The surface this binder covers is mostly one helical face of tubulin-specific chaperone A from Porphyridium purpureum, where charged and nonpolar side chains mingle, together with the neighbouring N-terminal segment. The binder is a 115-residue nanobody, and both chains are numbered sequentially. All structures and changes in binding described here are computed, and none is confirmed by measurement.

Target: MAAITARDLKIQTDVVRRLCKELDSYKSELHAHEEKVKQLSAEGEDEARLRQWSNVIEETRNMIPSTEARLSEAVSKLEDTLALAQTSSSSEMQKQIVETENVLERAK

Starting nanobody: EVQLVESGGGLVQTGDSLRLSCAASGSSLIPQLMAWFRQAPGKQRELVARVIIGEPPAYADFAKVRFTISRDTAKQTVYLQMSSLRPEDTAVYYCAVPKGGEIYWGQGTQVTVSS

In silico complex, binder last:
């Protein structure tokens, strides 16, 4: 078994991909909720319901910094592992490297 | 920048043990990944072992029975304990730290195993 494999790189690549998707989801959800609250407030929506929405927005907003920190750590680890993986001549590894580079570009 | 200093190489006999050390400095961040490579005369540099913080170490097939990589995080040092050395282990051993899309290398330490 080699000291670094395509599977090692794939596992870390998938972690970054998942965190990117999670972050995008929180940001999209936050934006949609903020727009909905603006609409409801302009229409004279009940204050108790607007407060309920405010609580949902705050919960979603709070997930973003922690997810960004986890993503940053995962990206740093993946970049270091990728540099080491590039010393491999395996064709399986080269295919994974291309996938990994694409994921890292999207995570920027 | 990361600066790496290897030590512990030398001339030994078949069956002997050696412990290589590599101290990392010059960066405010603790390296996540440290590795050992070796390059025998006329051959390409090859990965021997690597360690990532929070993960078990991994080895090339030729090394996994006879060599042990470890790290001392407080000293930012990585070690390679080599046991049952053979003439084919004769090589320059290099410490490596991947960081920022590059690999930083030490100058190497010579290990020579005589029959």
């Amino acid at each position: 078994m080699a000291a670094i494999t395509a599977r090692d790189l794939k596992i870390q690549t998938d972690v970054v991909r998942r965190l990117c998707k999670e972050l995008d989801s929180y940001k999209s959800e936050l934006h949609a909720h903020e727009e909905k609250v603006k609409q409801l407030s302009a229409e004279g929506e009940d204050e108790a319901r607007l407060r309920q929405w405010s609580n949902v927005i705050e919960e979603t907003r709070n997930m973003i910094p922690s997810t960004e920190a986890r993503l940053s750590e995962a990206v740093s680890k993946l970049e270091d592992t990728l540099a080491l993986a590039q010393t491999s001549s395996s064709s399986e590894m080269q295919k994974q490297i291309v996938e990994t580079e694409n994921v890292l570009e999207r995570a920027k | 920048e990361v600066q790496l200093v290897e030590s512990g190489g030398g001339l030994v006999q078949t069956g002997d043990s050696l412990r290589l050390s590599c101290a990392a400095s010059g960066s405010s961040l603790i390296p996540q990944l440290m590795a050992w490579f070796r390059q025998a005369p006329g051959k390409q540099r090859e990965l021997v072992a690597r360690v990532i913080i929070g993960e078990p170490p991994a080895y090339a097939d030729f090394a996994k029975v006879r060599f042990t990589i470890s790290r001392d995080t407080a000293k930012q040092t990585v070690y390679l304990q080599m046991s049952s050395l053979r003439p084919e282990d004769t090589a320059v051993y290099y410490c490596a730290v991947p960081k920022g899309g590059e690999i930083y290398w030490g100058q190497g330490t010579q290990v020579t195993v005589s029959s």

At the start, the binder's Leu33, Phe37, Leu47 and Arg50 gather around the target's Leu84, while its Asp61 holds the target's Met1. Each round makes one or more swaps in the parent, the best design so far, and is judged against it.

Round 1 makes G100R and G101P in CDR3, where the two glycines only graze the target's Asp80 and Ala83, respectively. After these swaps, the predicted affinity is higher, and both carry forward. Arg100 lies against the target's Glu79 and Leu82 and forms a salt bridge with its Glu101. The binder's Pro101 makes no lasting contact, while its Pro98 shifts from Asp80 to Ala83 and Leu84. Added reach and a stiffer loop may both help, but their shares cannot be separated.

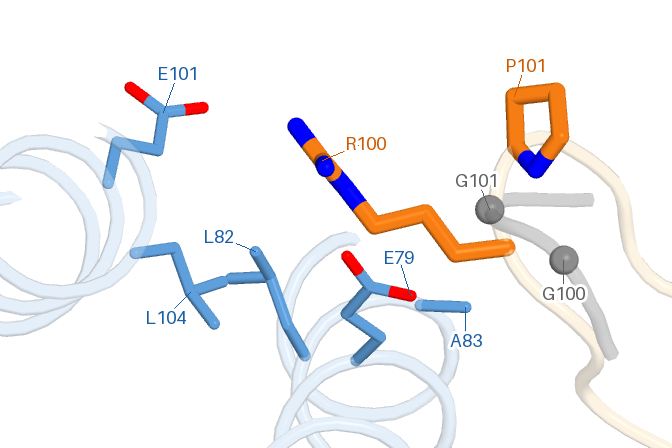
G100R and G101P near the target's Glu79, Leu82, Ala83 and Glu101, with old side chains gray, new ones orange and target residues blue. In every panel, a dashed line is a polar contact in that particular model; the discussion ignores those that don't recur across predictions.

Round 2 pairs R50H in CDR2 with K99R in CDR3. Arg50 hydrogen-bonds to the target's Ala3 backbone, rests on Ala3 and Leu84, and forms a salt bridge with Asp8; Lys99 just brushes Asp80 and Ala83. With both installed, the binder is expected to prove far inferior. It has no reliable placement on the target. Histidine, shorter and mostly uncharged, probably cannot do arginine's jobs, though neither swap is tested alone.

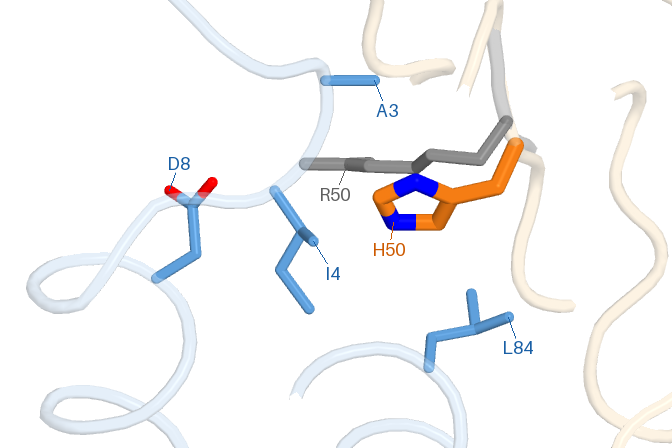
R50H beside the target's Ala3, Ile4, Asp8 and Leu84.

Round 3 makes L33E in CDR1, where the leucine sits against the target's Thr81 and Leu84. The computed call on binding is strongly unfavorable. No convincing complex emerges, plausibly because a carboxylate is costly to bury on a largely nonpolar patch close to the target's Asp80.

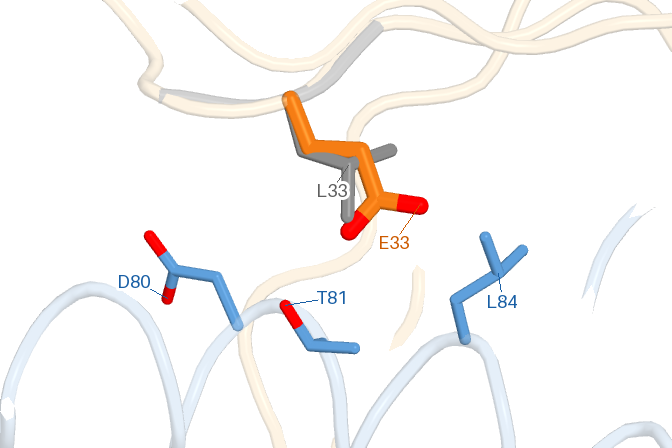
L33E overlaid on the parent's pose, with the target's Asp80, Thr81 and Leu84.

Round 4 makes R100Y, replacing the arginine that lies on the target's Glu79 and Leu82 and pairs with its Glu101. Carrying R100Y, the nanobody is predicted to bind more strongly than the parent, and the swap is kept. Tyr100 still covers Glu79 and Leu82, and a backbone hydrogen bond to Asp80 appears as the salt bridge goes. A flat ring may fit this shelf well enough to outweigh an exposed charge pair.

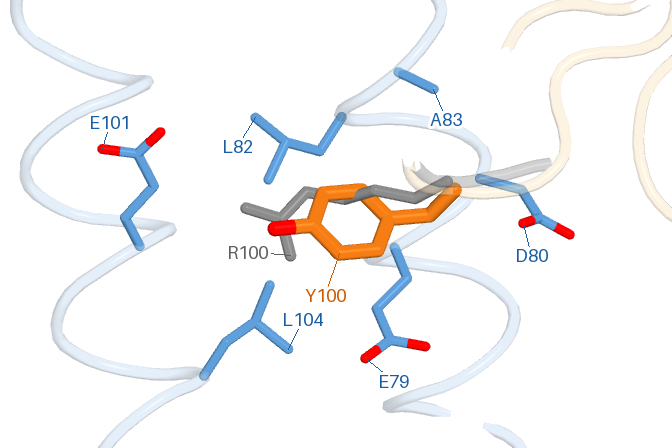
R100Y with the target's Glu79, Asp80, Leu82 and Glu101.

Round 5 makes I103K in CDR3, where the isoleucine rests on the target's Ala83. In silico, I103K should sharply lower affinity. The binder's position becomes uncertain. Alanine's methyl group offers a charge no partner, so a compact nonpolar residue likely suits it better.

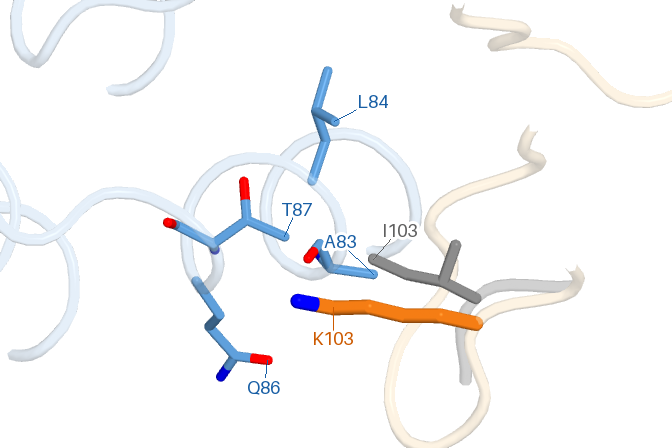
I103K overlaid on the parent's pose, with the target's Ala83, Leu84, Gln86 and Thr87.

Round 6 makes Y100G, at the tyrosine that covers the target's Glu79 and Leu82 and has a backbone hydrogen bond to Asp80. Modelled binding is much worse than the parent's, with no dependable pose. Glycine gives up the packing and probably loosens the loop. The starting design also has Gly100, but followed by glycine rather than proline, so loop context may matter too.

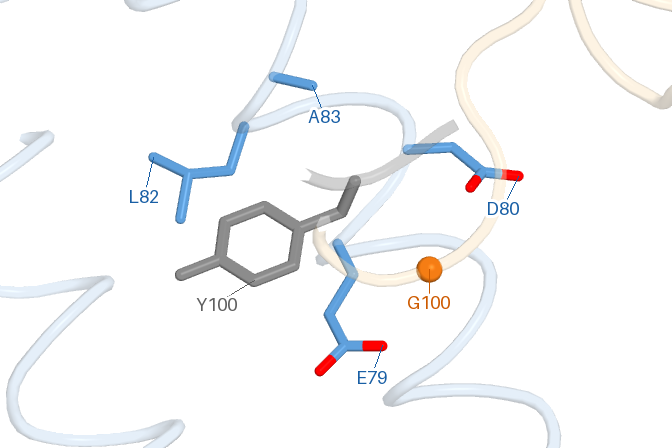
Y100G with the target's Glu79, Asp80, Leu82 and Ala83.

Round 7 combines L33D and R50K. Leu33 touches the target's Thr81 and Leu84, and Arg50 links its Ala3, Asp8 and Leu84. After the two swaps, predicted affinity is far lower, and no trustworthy arrangement is found. Aspartate brings back the charge tried in round 3, while lysine stays positive but lacks arginine's broad hydrogen-bonding head. Either could be responsible.

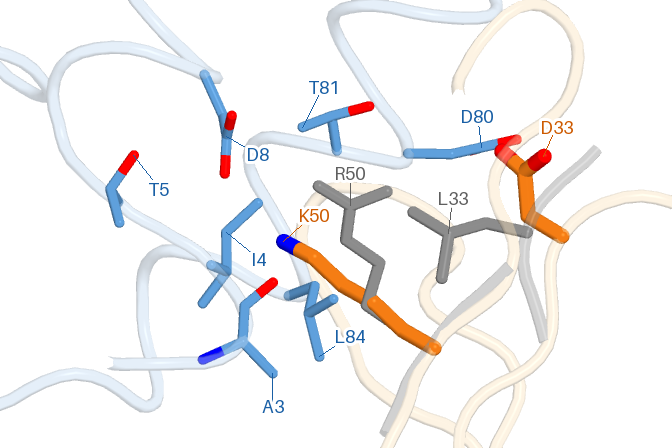
R50K and L33D overlaid on the parent's pose, with the target's Ala3, Asp8, Thr81 and Leu84.

Round 8 makes L33Y, again at the leucine lying on the target's Thr81 and Leu84. With L33Y installed, the binder is predicted to be markedly inferior. It fails to settle into a credible pose. Since an uncharged ring fares as poorly as the acids, the site seems to select for size and shape as well as nonpolar character.

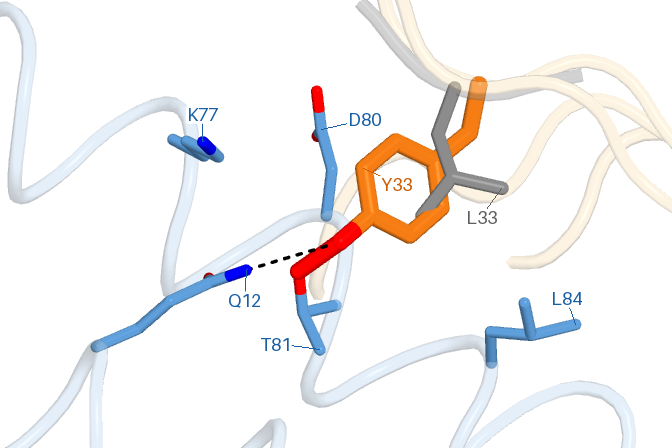
L33Y among the target's Lys77, Asp80, Thr81 and Leu84.

Round 9 joins I53A in CDR2 with P98S in CDR3. Ile53 skims the target's Lys77, and Pro98 presses on Leu84. The computed verdict on the pair is strongly unfavorable, and there is no reliable complex to inspect. Serine would remove both a nonpolar contact and proline's restraint on the loop, but a contribution from I53A cannot be excluded.

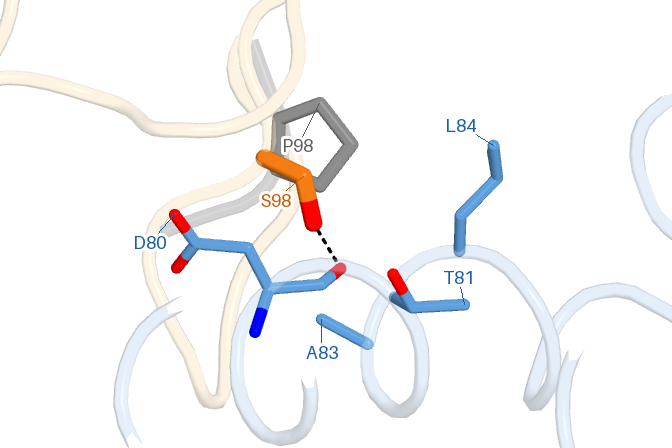
P98S near the target's Asp80, Thr81, Ala83 and Leu84.

Round 10 makes Y59N in CDR2 along with K99R. Tyr59 lightly touches the target's Met1, Ala2 and Ala3, and Lys99 grazes Asp80. Carrying both, the nanobody is predicted to bind about as well as the parent, which stays in place. The new residues are just as peripheral, although the binder's Gln32 loses hydrogen bonds to Asp80 and the Ser76 backbone. That K99R is tolerated here points to R50H as the likelier cause in round 2.

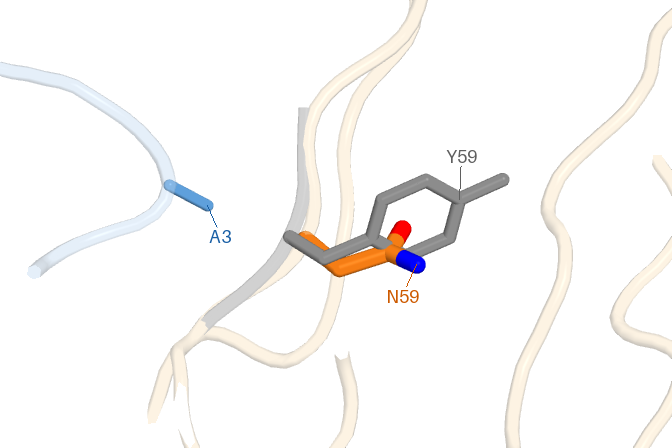
Y59N beside the target's Ala3.

Round 11 makes I53L, at the isoleucine that skims the target's Lys77. In silico, I53L should leave affinity essentially unaltered, and it is not adopted. Leu53 has no persistent contact, and the binder's Leu33 slips off Thr81. An exchange of isomers at the rim probably has little to gain or lose.

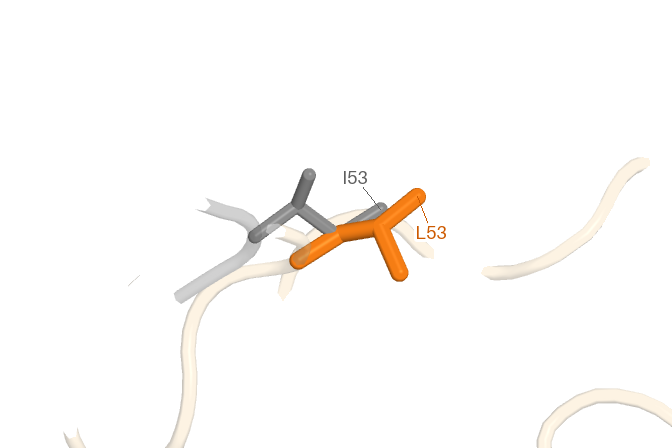
I53L, with no target residue close enough to be drawn.

Round 12 makes I52V in CDR2, where the isoleucine leans on the target's Lys77. Computed binding is worse than the parent's. Valine, one carbon shorter, no longer keeps contact. The binder's Leu33 also leaves Thr81 and its Ala58 leaves Ala3, while Arg50 picks up Ile4, suggesting that the extra carbon helps seat the surrounding interface.

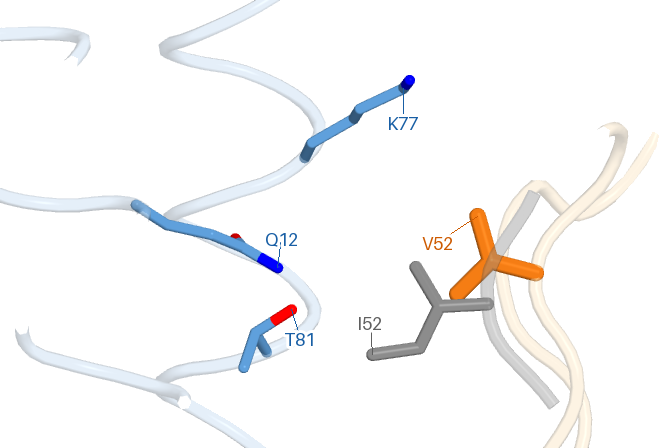
I52V with the target's Gln12, Lys77 and Thr81.

Round 13 makes Q32W in CDR1. The glutamine lies on the target's Ser76 and Lys77 and hydrogen-bonds to Ser76 and Asp80. After Q32W, predicted affinity is higher, and this design becomes the parent. Trp32 spreads over Glu73, Ser76, Lys77 and Asp80 and keeps a hydrogen bond to Ser76, while the binder's Leu33 gains contact with Asp80. The indole likely suits this polar stretch because it covers the side chains' carbon stems and still offers a hydrogen-bond donor.

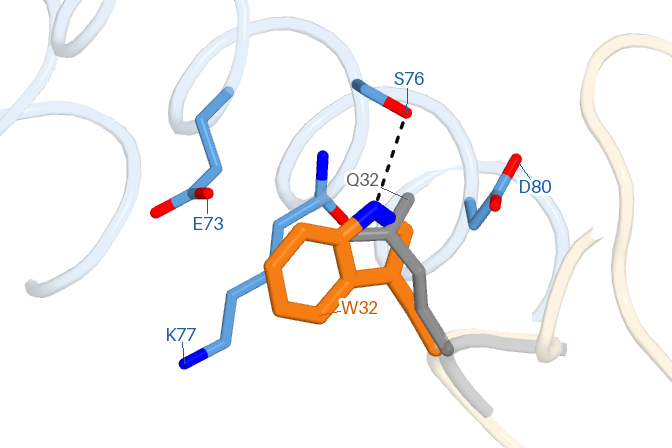
Q32W against the target's Glu73, Ser76, Lys77 and Asp80.

Round 14 makes Y100R and E102Q in CDR3. Tyr100 now covers the target's Glu79, Leu82 and Ala83, with its backbone hydrogen bond to Asp80; Glu102 hardly reaches Ala83. With these installed, the binder is expected to be far inferior. Arg100 keeps the packing and pairs with the target's Glu101, but the Asp80 bond goes, and Trp32 loses Glu73 and Ser76. Gln102 stays marginal, which makes position 100 the likelier cause.

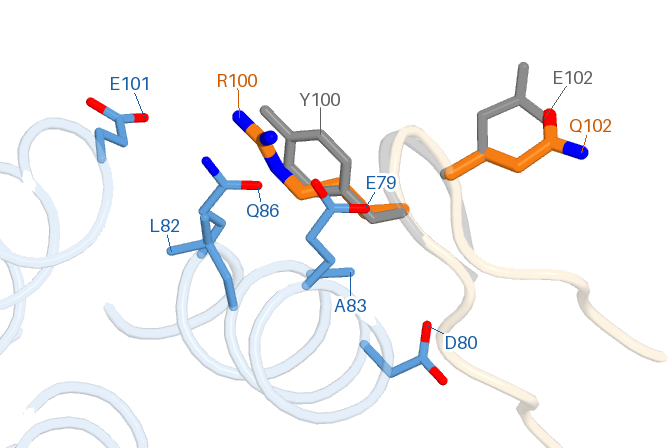
Y100R and E102Q near the target's Glu79, Asp80, Leu82, Ala83 and Glu101.

Round 15 makes Y100R alone, replacing the same tyrosine on the target's Glu79, Asp80, Leu82 and Ala83. The predicted effect on binding is strongly unfavorable. Arg100 again reaches the target's Glu101 but gives up Ala83 and the Asp80 bond, while Trp32 loses Ser76 and Leu33 loses Thr81. This swap is thus enough for a drop like that of round 14, perhaps because tyrosine helps position CDR1 on the helix as well.

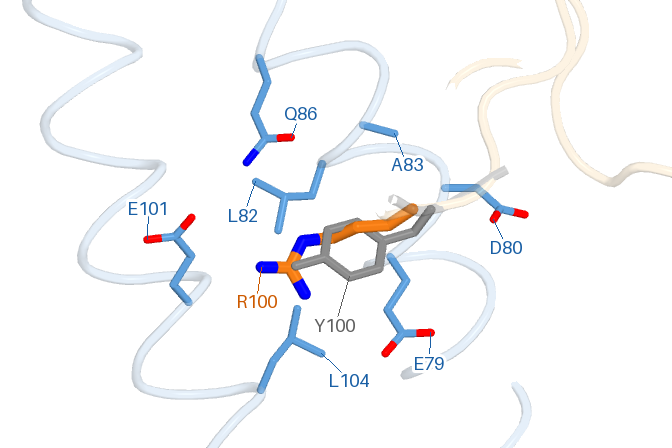
Y100R with the target's Glu79, Asp80, Leu82, Ala83 and Glu101.

Round 16 combines W32K and Y100G. Trp32 spans the target's Glu73, Ser76, Lys77 and Asp80, and Tyr100 engages Glu79, Asp80, Leu82 and Ala83. Carrying both, the nanobody is predicted to be a much weaker binder than the parent. No well-defined complex remains, presumably because both rings are gone. Y100G is already damaging in round 6, so lysine's own effect is unknown.

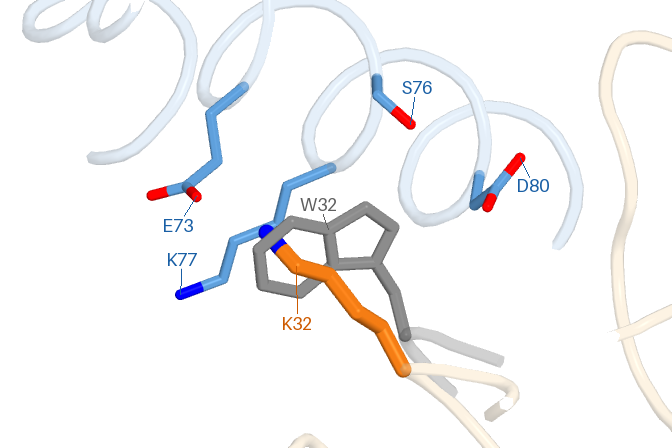
W32K overlaid on the parent's pose, with the target's Glu73, Ser76, Lys77 and Asp80.

The best design overall comes from round 13 and differs from the start by Q32W, G100Y and G101P. Its interface is modelled with confidence, and its predicted binding is far better than that of the starting nanobody.

Final nanobody: EVQLVESGGGLVQTGDSLRLSCAASGSSLIPWLMAWFRQAPGKQRELVARVIIGEPPAYADFAKVRFTISRDTAKQTVYLQMSSLRPEDTAVYYCAVPKYPEIYWGQGTQVTVSS

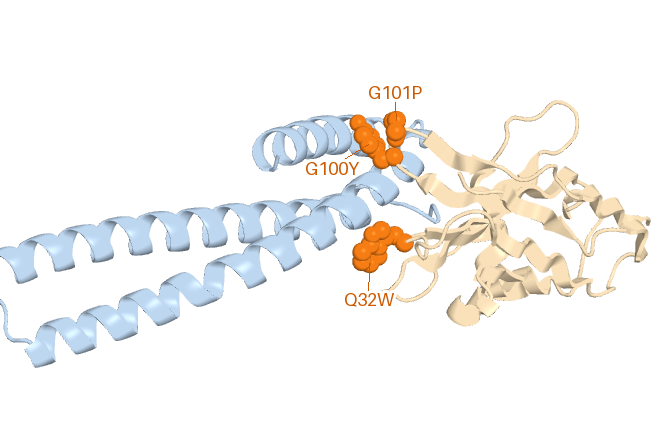
The whole final complex, with the target pale blue, the binder pale orange and side chains that differ from the start as orange spheres.

For this target, the predictions favor a close-fitting nonpolar centre flanked by aromatic rings. The binder's Leu33, Phe37, Leu47 and Pro98 surround the target's Leu84, and Ile103 covers Ala83. On the flanks, tryptophan at binder position 32 spans Glu73 to Asp80, and tyrosine at 100 lies over Glu79, Leu82 and Ala83, modelled with proline at 101. Isoleucine is preferred to valine at 52.

Polar anchors complete the modelled interface: the binder's Arg50 holds the target's Asp8 and Ala3 backbone, Glu55 meets Lys77 and Gln12, and Asp61 holds Met1. Arg50 and Pro98 look worth keeping, though each is changed only alongside another swap, and positions 37, 47, 55 and 61 are untested. Positions 59 and 99 appear tolerant, and 53 accepts leucine. The predictions argue against an acid or a bulky ring at 33, lysine at 103, and trading Tyr100 for glycine or arginine, even when arginine adds a salt bridge.